# Side-chain swaps in a minibinder against methionine synthase

Target, a methionine synthase sequence from Eubacteriales, possibly a single domain: MSEKLTNAMAELDEDLVFSTVKELQESGTPALEIIAALQKGMDIIGERFEAKDYFLSELILSGDVFSSAVALLGDSFSADTPKLGTVVMGTVKDDIHNIGKDIVVSLLSCNGFKVVDVGIDAPAEKFIEAINRHNPQVIGMSCLLTSCFDSMKNIIEEIDKAGLREGRKILIGGGTITGTVSEYVKADAYTNSAQQAVPLCKKLMNIA

Starting minibinder, 70 residues: SRYAGMSPEEKARERANLTERFHGMLMSVIMRFYRKVASGEHISEEIFRNFLSTLRIIIEEGEEVLEEVQ

This is the structural model for those sequences.
């Protein structure tokens, strides 16, 4: 496995990342091996972020660089990249706050999840359509406005009424989210910290 | 805060370093997007929205961090 590629990724040296991916392709290195080296670089970046050596912006940039590098391998490899699981994410109806959701989407994508973002102000129908199309293990809902907790509850009820909750877990998040809110809307887990989305999704999917 | 205890001169130096660092990240995102355009790659709404979202995160954190060093 290429230490050169891993280190270039960890340093966010994107020109070196892209040139090294091309070199490895030309030398016949399997695409899954190239992706594994990139993922190791992402793991190092995550460690540097936790150590406060990297800012959140560097963590987010790393996801963009990683996705661009994987795209060099072709569309079929992007679609066929092994994923830990699928997460549908959205900000609930009547809430247009997107920054916390976008951070969570980026963190999950950087950590090997397939993320289907249904956007902001998302009604139950958007979540249901995404569930049917993508068969996610986790359904994530962001909510910042306390006035939107009933919207969140209604979305969860509509998912359950459609028969789509079985075999899936509901994670809710946002700065105003508490255990009491989680019980009220009948979520399976909650967080008020974007950084907890990754370990919580792993736990909900029974991944170590 | 992580900047408490710095002298005014140390803070000024840190602000300059942070400015370069965040400027570098913004330029990285911008240049990569324009390379996609120049290559003739199809720019879907999703690609463009991700570009805008990434810029927004970097800008907002940069502003916040520079204010903390004051």
């Amino acid at each position: 496995m290429s230490e050169k590629l891993t280190n270039a990724m960890a340093e966010l040296d994107e020109d070196l990342v892209f040139s090294t991916v091309k070199e490895l392709q030309e030398s016949g290195t399997p695409a899954l091996e190239i992706i594994a080296a990139l993922q190791k670089g992402m793991d190092i970046i995550g460690e540097r972020f936790e150590a406060k050596d990297y800012f959140l912006s560097e963590l987010i940039l790393s996801g963009d660089v990683f996705s661009s590098a994987v795209a060099l391998l072709g569309d079929s490899f992007s679609a066929d990249t092994p994923k830990l699981g699928t997460v549908v994410m959205g900000t609930v109806k009547d809430d247009i706050h997107n920054i916390g959701k976008d951070i969570v989407v980026s963190l999950l994508s950087c950590n090997g999840f397939k993320v289907v973002d249904v956007g902001i102000d998302a009604p139950a129908e958007k979540f249901i359509e995404a569930i049917n199309r993508h068969n996610p293990q986790v359904i994530g809902m962001s909510c910042l406005l306390t006035s939107c907790f009933d919207s969140m509850k209604n979305i969860i009820e509509e998912i359950d009424k459609a028969g789509l909750r079985e075999g899936r877990k509901i994670l809710i998040g946002g700065g105003t989210i508490t255990g009491t809110v989680s019980e009220y809307v009948k979520a399976d887990a909650y967080t008020n910290s974007a950084q907890q989305a990754v370990p919580l999704c792993k736990k909900l999917m029974n991944i170590a | 805060s992580r900047y408490a205890g710095m002298s005014p001169e140390e803070k000024a130096r840190e602000r300059a370093n942070l400015t370069e660092r965040f400027h570098g990240m913004l330029m990285s995102v911008i240049m990569r997007f324009y390379r996609k355009v120049a290559s003739g790659e199809h720019i879907s709404e999703e690609i463009f929205r991700n570009f805008l979202s990434t810029l927004r995160i970097i800008i907002e954190e940069g502003e916040e961090v520079l204010e903390e060093v004051q």

The target site combined a loop bearing D53 and F55, a helical stretch from L56 to S68, and the nearby acids E14 and D15. The binder met it with two helices. From the first, L18 and F22 packed on target F55, M25 lay against target L61, and R21 and R32 formed salt bridges. From the second, I57 packed on target I60, while E61 hydrogen-bonded to target L56 and S57.

All structures and binding effects described here came from computer prediction, not laboratory measurement. Each step was made on, and compared with, the best design up to that point, called the working design.

## Step 1. Y3D/I57L/E61K

With Y3D/I57L/E61K, the modelled interface deteriorated sharply, and no reliable pose emerged. Binder Y3 had only grazed target F55, while I57 had packed on target I60 and I103. Binder E61 had hydrogen-bonded to the backbone of target L56 and S57. Lysine cannot accept such bonds, making E61K a plausible cause, though not an isolated one.

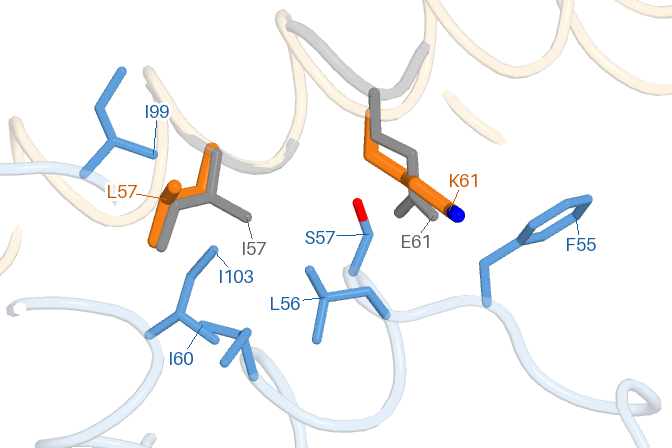
I57L/E61K laid onto the working design's pose near target L56, S57 and I60, with old side chains gray, new ones orange and target residues blue. Dashes in these pictures mark polar contacts in a single prediction; only those that persist from model to model count as bonds in the text.

## Step 2. R2F/L18N/R21N

R2F/L18N/R21N was predicted to be very harmful, leaving the binder's placement uncertain. Binder R2 had been marginal, but L18 and R21 had both packed on target F55, and R21 had formed a salt bridge with target E58. Short, polar asparagines probably covered the aromatic ring poorly.

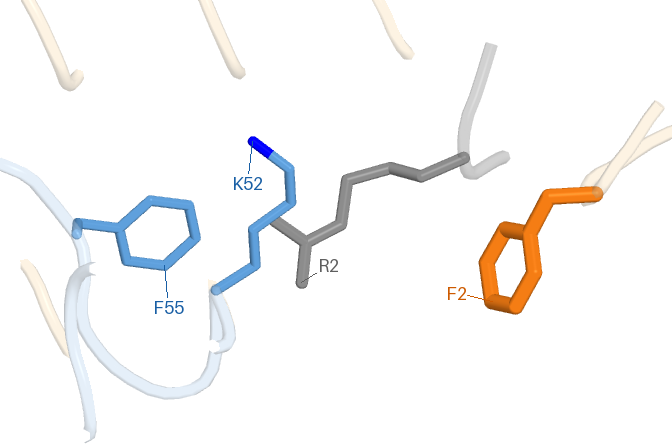
R2F laid onto the working design's pose beside target K52 and F55.

## Step 3. R21T/M25L/S28M

The R21T/M25L/S28M variant was predicted to bind worse. Binder T21 lost arginine's contacts with target D53 and F55 and scarcely reached target E58. Of methionine's packing on target S57, E58 and L61, binder L25 kept only E58. Binder M28 traded a hydrogen bond to target E14 for packing on target L61. Threonine's short reach may have outweighed that new packing.

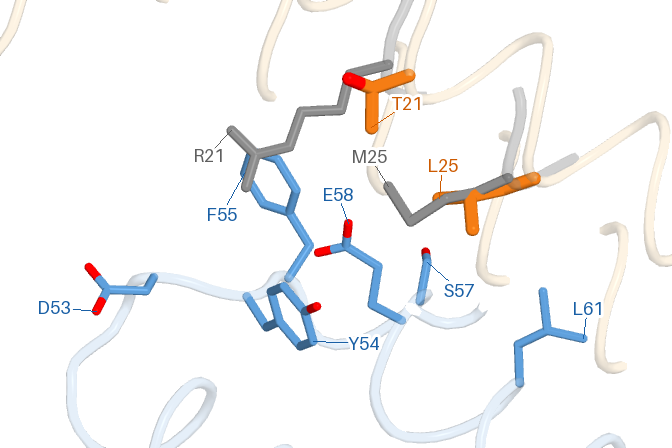
R21T/M25L among target D53, F55, E58 and L61.

## Step 4. R21Q/R32Q

R21Q/R32Q made the modelled interface much worse, and no dependable pose remained. Binder R21 had paired with target E58, and R32 with target E14 and D64. Glutamine can form hydrogen bonds but has no charge, so removing both arginines at once probably weakened attraction to this acidic surface.

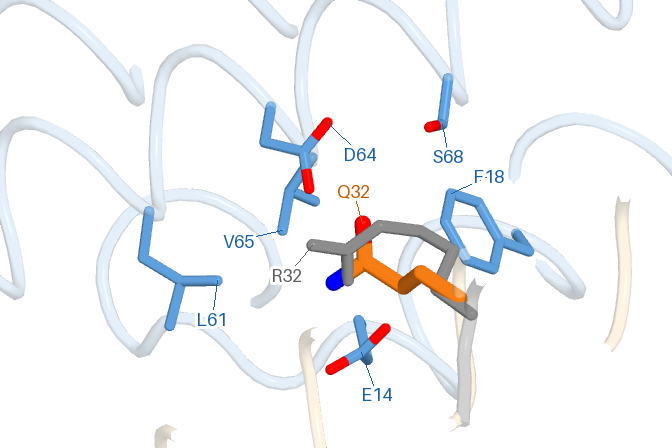
R32Q laid onto the working design's pose near target E14, D64 and S68.

## Step 5. R2Y/R56Y/I58S/E61Y

R2Y/R56Y/I58S/E61Y was predicted to bind far worse and could not be placed with confidence. Binder R56 had packed on target I99, and binder I58 on target S57. As in step 1, the binder also lost the E61 carboxylate, whose hydrogen bonds to the target backbone a bulky tyrosine was unlikely to reproduce.

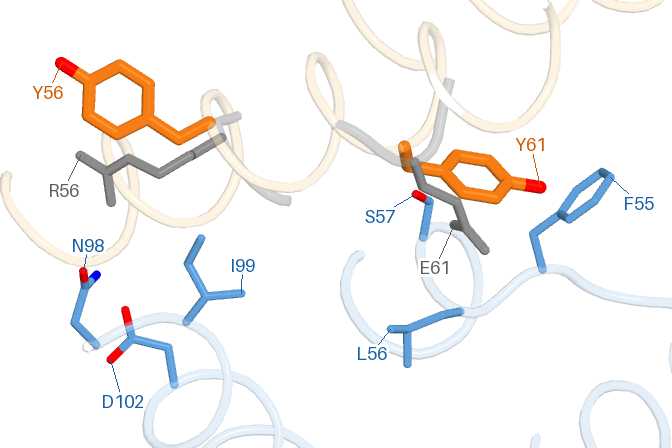
R56Y/E61Y laid onto the working design's pose near target L56, S57 and I99.

## Step 6. R21I/F22I/K36Y/E60L

A large deterioration followed R21I/F22I/K36Y/E60L, with no trustworthy model of the complex. Binder K36 and E60 had made little or no target contact, whereas R21 and F22 had both packed on target F55. Isoleucine offers neither arginine's hydrogen bonding nor phenylalanine's flat ring, so those two swaps were the likelier causes.

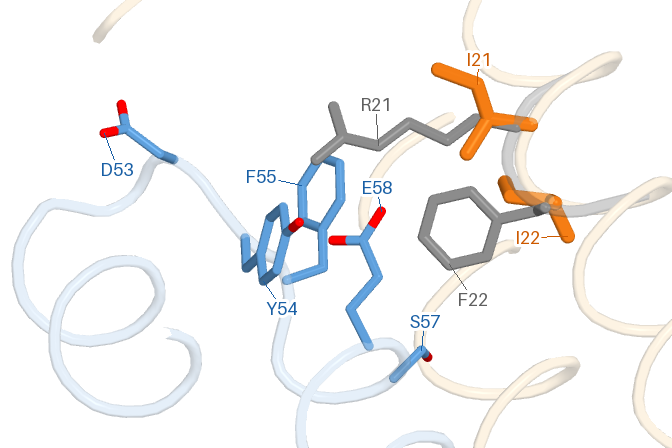
R21I/F22I laid onto the working design's pose beside target D53, F55 and E58.

## Step 7. R2S/S28N/R56H/I58Y

R2S/S28N/R56H/I58Y was predicted to be strongly harmful, and the pose became uncertain. Binder S28 had hydrogen-bonded to target E14, while R56 and I58 had rested on target I99 and S57, respectively. Tyrosine may have crowded the interface, but the earlier contacts singled out no cause.

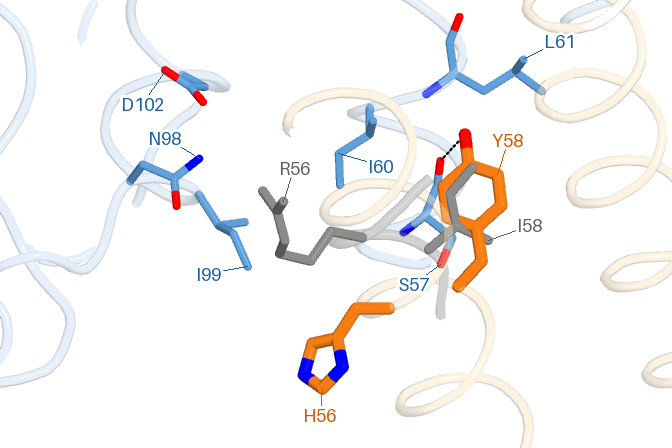
R56H/I58Y near target S57, I60, L61 and I99.

## Step 8. R21K/F22V/I58P

After R21K/F22V/I58P, predicted binding was far worse and no convincing pose was found. Lysine preserved the charge at binder position 21, but valine offered less surface than the F22 ring that had met target F55. Proline, replacing a residue that had packed on target S57, may also have distorted the binder's second helix.

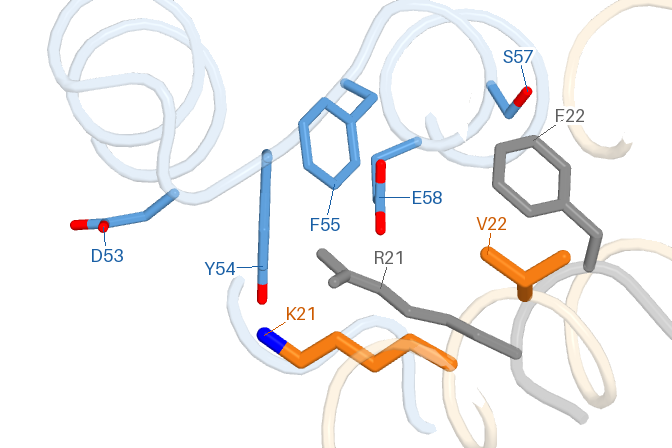
R21K/F22V beside target D53, F55 and E58.

## Step 9. R2F/R32H

The modelled interface deteriorated greatly with R2F/R32H, again without a reliable pose. Binder R2 had only brushed target K52 and F55, so suspicion fell mainly on position 32. Histidine, shorter and usually neutral, was a poor candidate to bridge target E14 and D64.

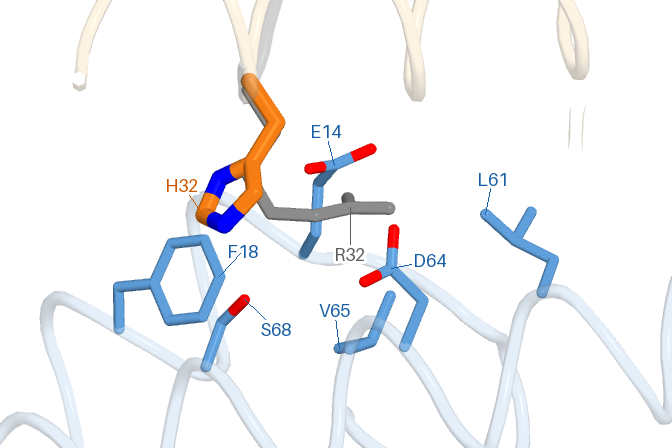
R32H laid onto the working design's pose near target E14 and D64.

## Step 10. M25K/R32G

M25K/R32G was predicted to bind much worse, and its placement was unresolved. Lysine introduced a charge where binder M25 had packed on target S57, E58 and L61. Glycine removed the side chain behind binder R32's salt bridges and tends to destabilize helices. Either swap could have been responsible.

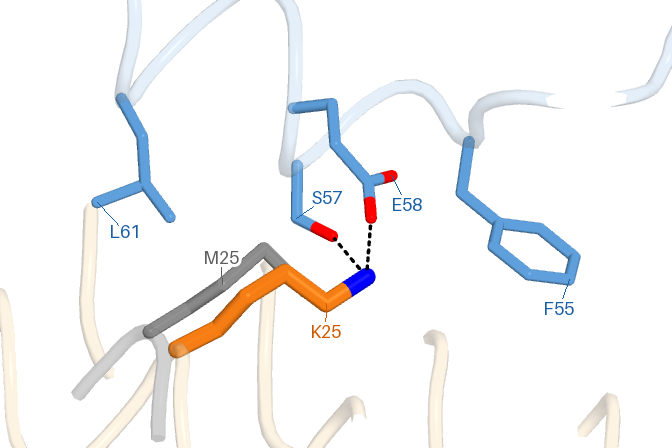
M25K beside target S57, E58 and L61.

## Step 11. M31R/R49Q/N50H

With M31R/R49Q/N50H, the modelled interface improved, and this variant became the working design. None of the old side chains had touched the target consistently. Binder H50 now packed on and hydrogen-bonded to target D64, while R32 lost its packing there. Binder R31 grazed target E14, and Q49 made no steady contact. The histidine contact was the most visible gain, although extra positive charge near the target's acids may also have helped.

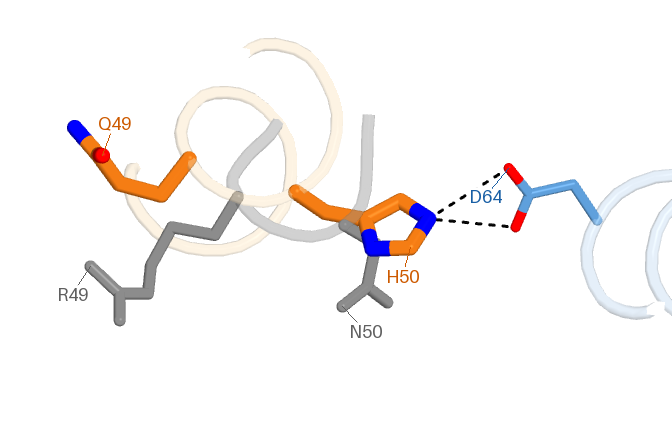
R49Q/N50H shown with target D64.

## Step 12. R2Q/S28M

R2Q/S28M was predicted to be helpful and was carried forward. Binder Q2 gave up a hydrogen bond to the backbone of target K52. Binder M28 exchanged serine's bond to target E14 for packing on target L61, which binder V29 now also touched. Binder R32 lost its salt bridge to target D64 but gained a bond to that residue's backbone and packing on target E14.

Nonpolar cover for target L61 plausibly outweighed the lost polar contacts. S28M had also appeared in step 3, where its companion swaps may have masked a benefit.

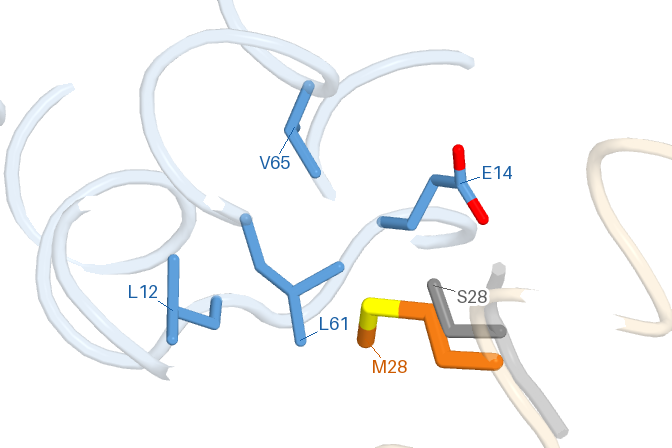
S28M among target L12, E14, L61 and V65.

## Step 13. F22L/R32S/I58N

F22L/R32S/I58N was predicted to be severely harmful and yielded no credible pose. Binder I58 had by then been only a light contact, but F22 still packed on target F55, and R32 engaged target E14, D64 and S68. Serine was probably too short to span those three residues, and leucine removed an aromatic contact.

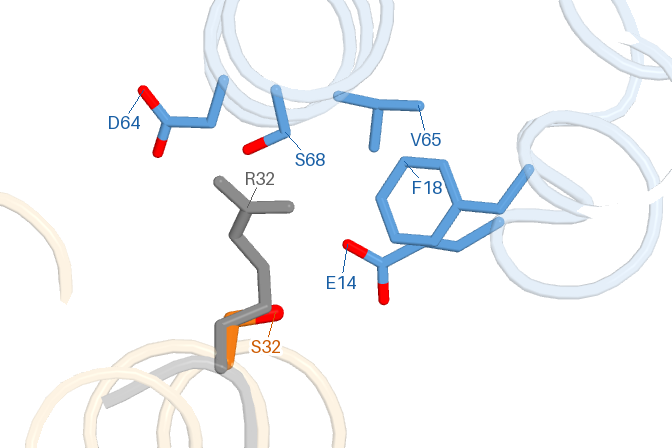
R32S laid onto the working design's pose near target E14, D64 and S68.

## Step 14. R32Q/I57V

The R32Q/I57V variant was predicted to bind worse. Binder V57 still packed on target L56 and I60, as isoleucine had. Binder Q32 packed on and hydrogen-bonded to target E14, but lost the salt bridge and the contacts with target D64 and S68. This suggested that arginine's length and charge both mattered.

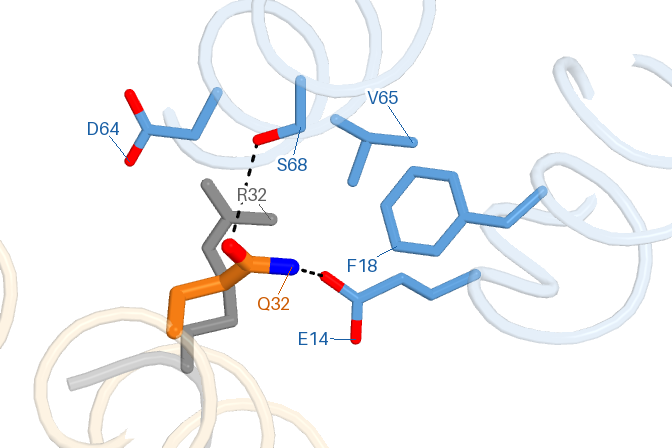
R32Q near target E14, D64 and S68.

## Step 15. I57P/I58M/V65I

The modelled interface deteriorated with I57P/I58M/V65I. Binder P57 kept target I60 but lost target L56, M58 packed on target S57 and I60, and I65 retained valine's contact with target F55. Contacts also shifted along the first helix, where binder V29 left target L61. Proline may have strained the second helix, although the mixed gains and losses gave no clear explanation.

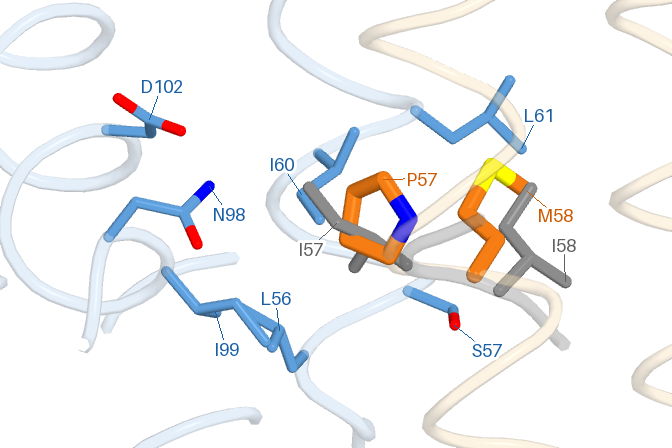
I57P/I58M beside target L56, S57 and I60.

## Step 16. R21Q/M25L/V29L/H42D

R21Q/M25L/V29L/H42D was predicted to bind better and became the working design. Binder Q21 lost arginine's packing on target F55 but kept the bond to the backbone of target D53, and a hydrogen bond replaced the salt bridge to target E58. Binder L25 packed on target E58 and L61, though no longer on S57, and L29 kept valine's contact with target L61. Binder T54 gained packing on target I60, while D42 made no steady contact.

The leucines may have fitted more snugly around target L61, but no swap was tested alone. Unlike in step 4, R21Q was accompanied by an intact binder R32.

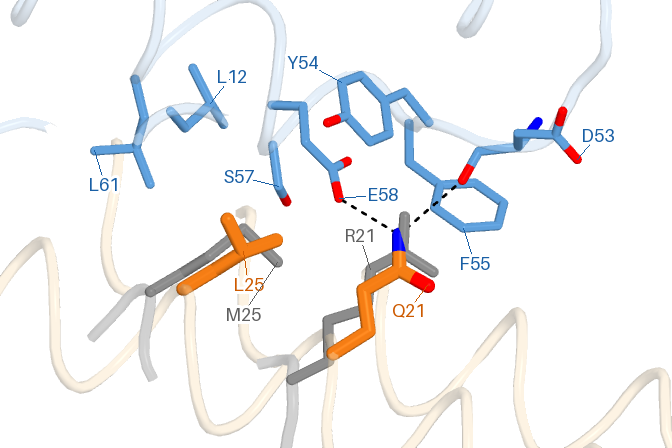
R21Q/M25L among target D53, F55, E58 and L61.

## Step 17. L25Q/R35K

L25Q/R35K was predicted to bind far worse. Binder Q25 kept leucine's packing and added hydrogen bonds to target S57 and E58, while K35 preserved arginine's salt bridge to target D15. The contacts therefore did not explain the loss. One possibility was that burying a polar amide beside target L61 cost more in lost hydration than its new bonds repaid.

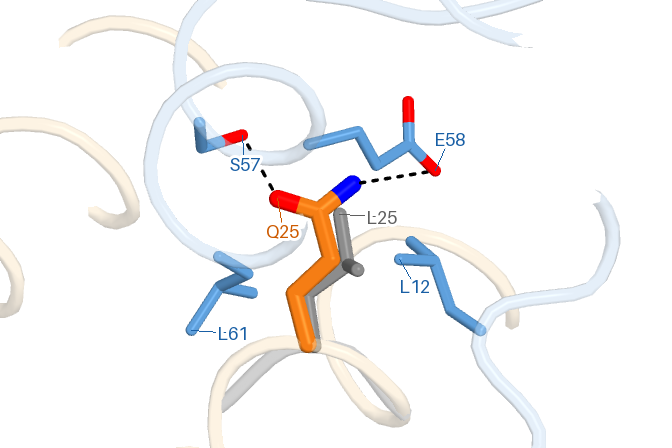
L25Q beside target S57, E58 and L61.

## Step 18. Q2K/Q21H/M28I/R31N

Q2K/Q21H/M28I/R31N greatly worsened the modelled interface and left no secure pose. Binder Q2 had been peripheral, but Q21 had bonded to target D53 and E58, M28 had packed on target L12 and L61, and R31 had by then paired with target D15. The replacements at these three positions were shorter or less flexible and may have failed to reach their partners.

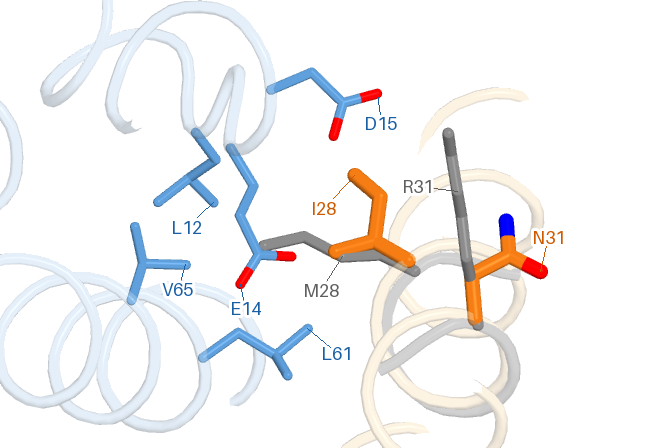
M28I/R31N laid onto the working design's pose near target L12, D15 and L61.

## What this target wants from a binder

The best design came from step 16 and also carried the swaps of steps 11 and 12. It had a confidently modelled interface and was predicted to bind far better than the start.

Final sequence: SQYAGMSPEEKARERANLTEQFHGLLMMLIRRFYRKVASGEDISEEIFQHFLSTLRIIIEEGEEVLEEVQ

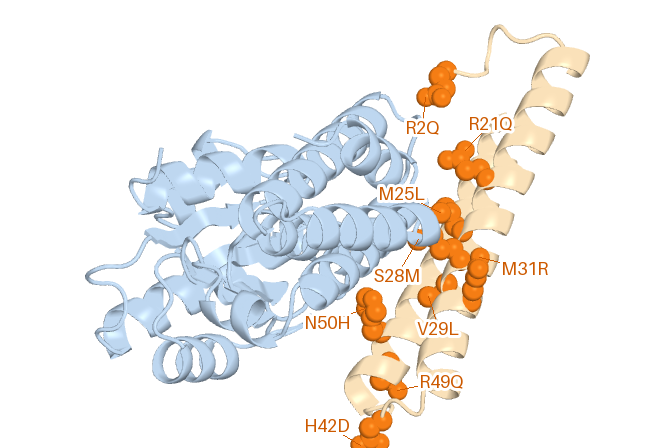
The final complex, with the target pale blue, the binder pale orange and side chains that differ from the start as orange spheres.

The predictions favored nonpolar cover for the target's hydrophobic residues. Binder L18, F22 and V65 surrounded target F55; binder L25, M28 and L29 gathered on target L61; and binder T54 and I57 met target I60.

Around this packing, they favored polar side chains with enough reach. Binder R32 spanned target E14, D64 and S68, and every variant replacing it fared worse. Binder R31 and R35 paired with target D15, H50 bonded to target D64, and E61 bonded to the backbone of target L56 and S57. Binder position 21 accommodated arginine or glutamine, both able to reach target D53 and E58.

The predictions disfavored variants with a polar or charged residue at binder position 25, a smaller side chain at 22, no carboxylate at 61, or proline in the second helix. Because swaps always came in groups, these preferences remained inferences about individual positions.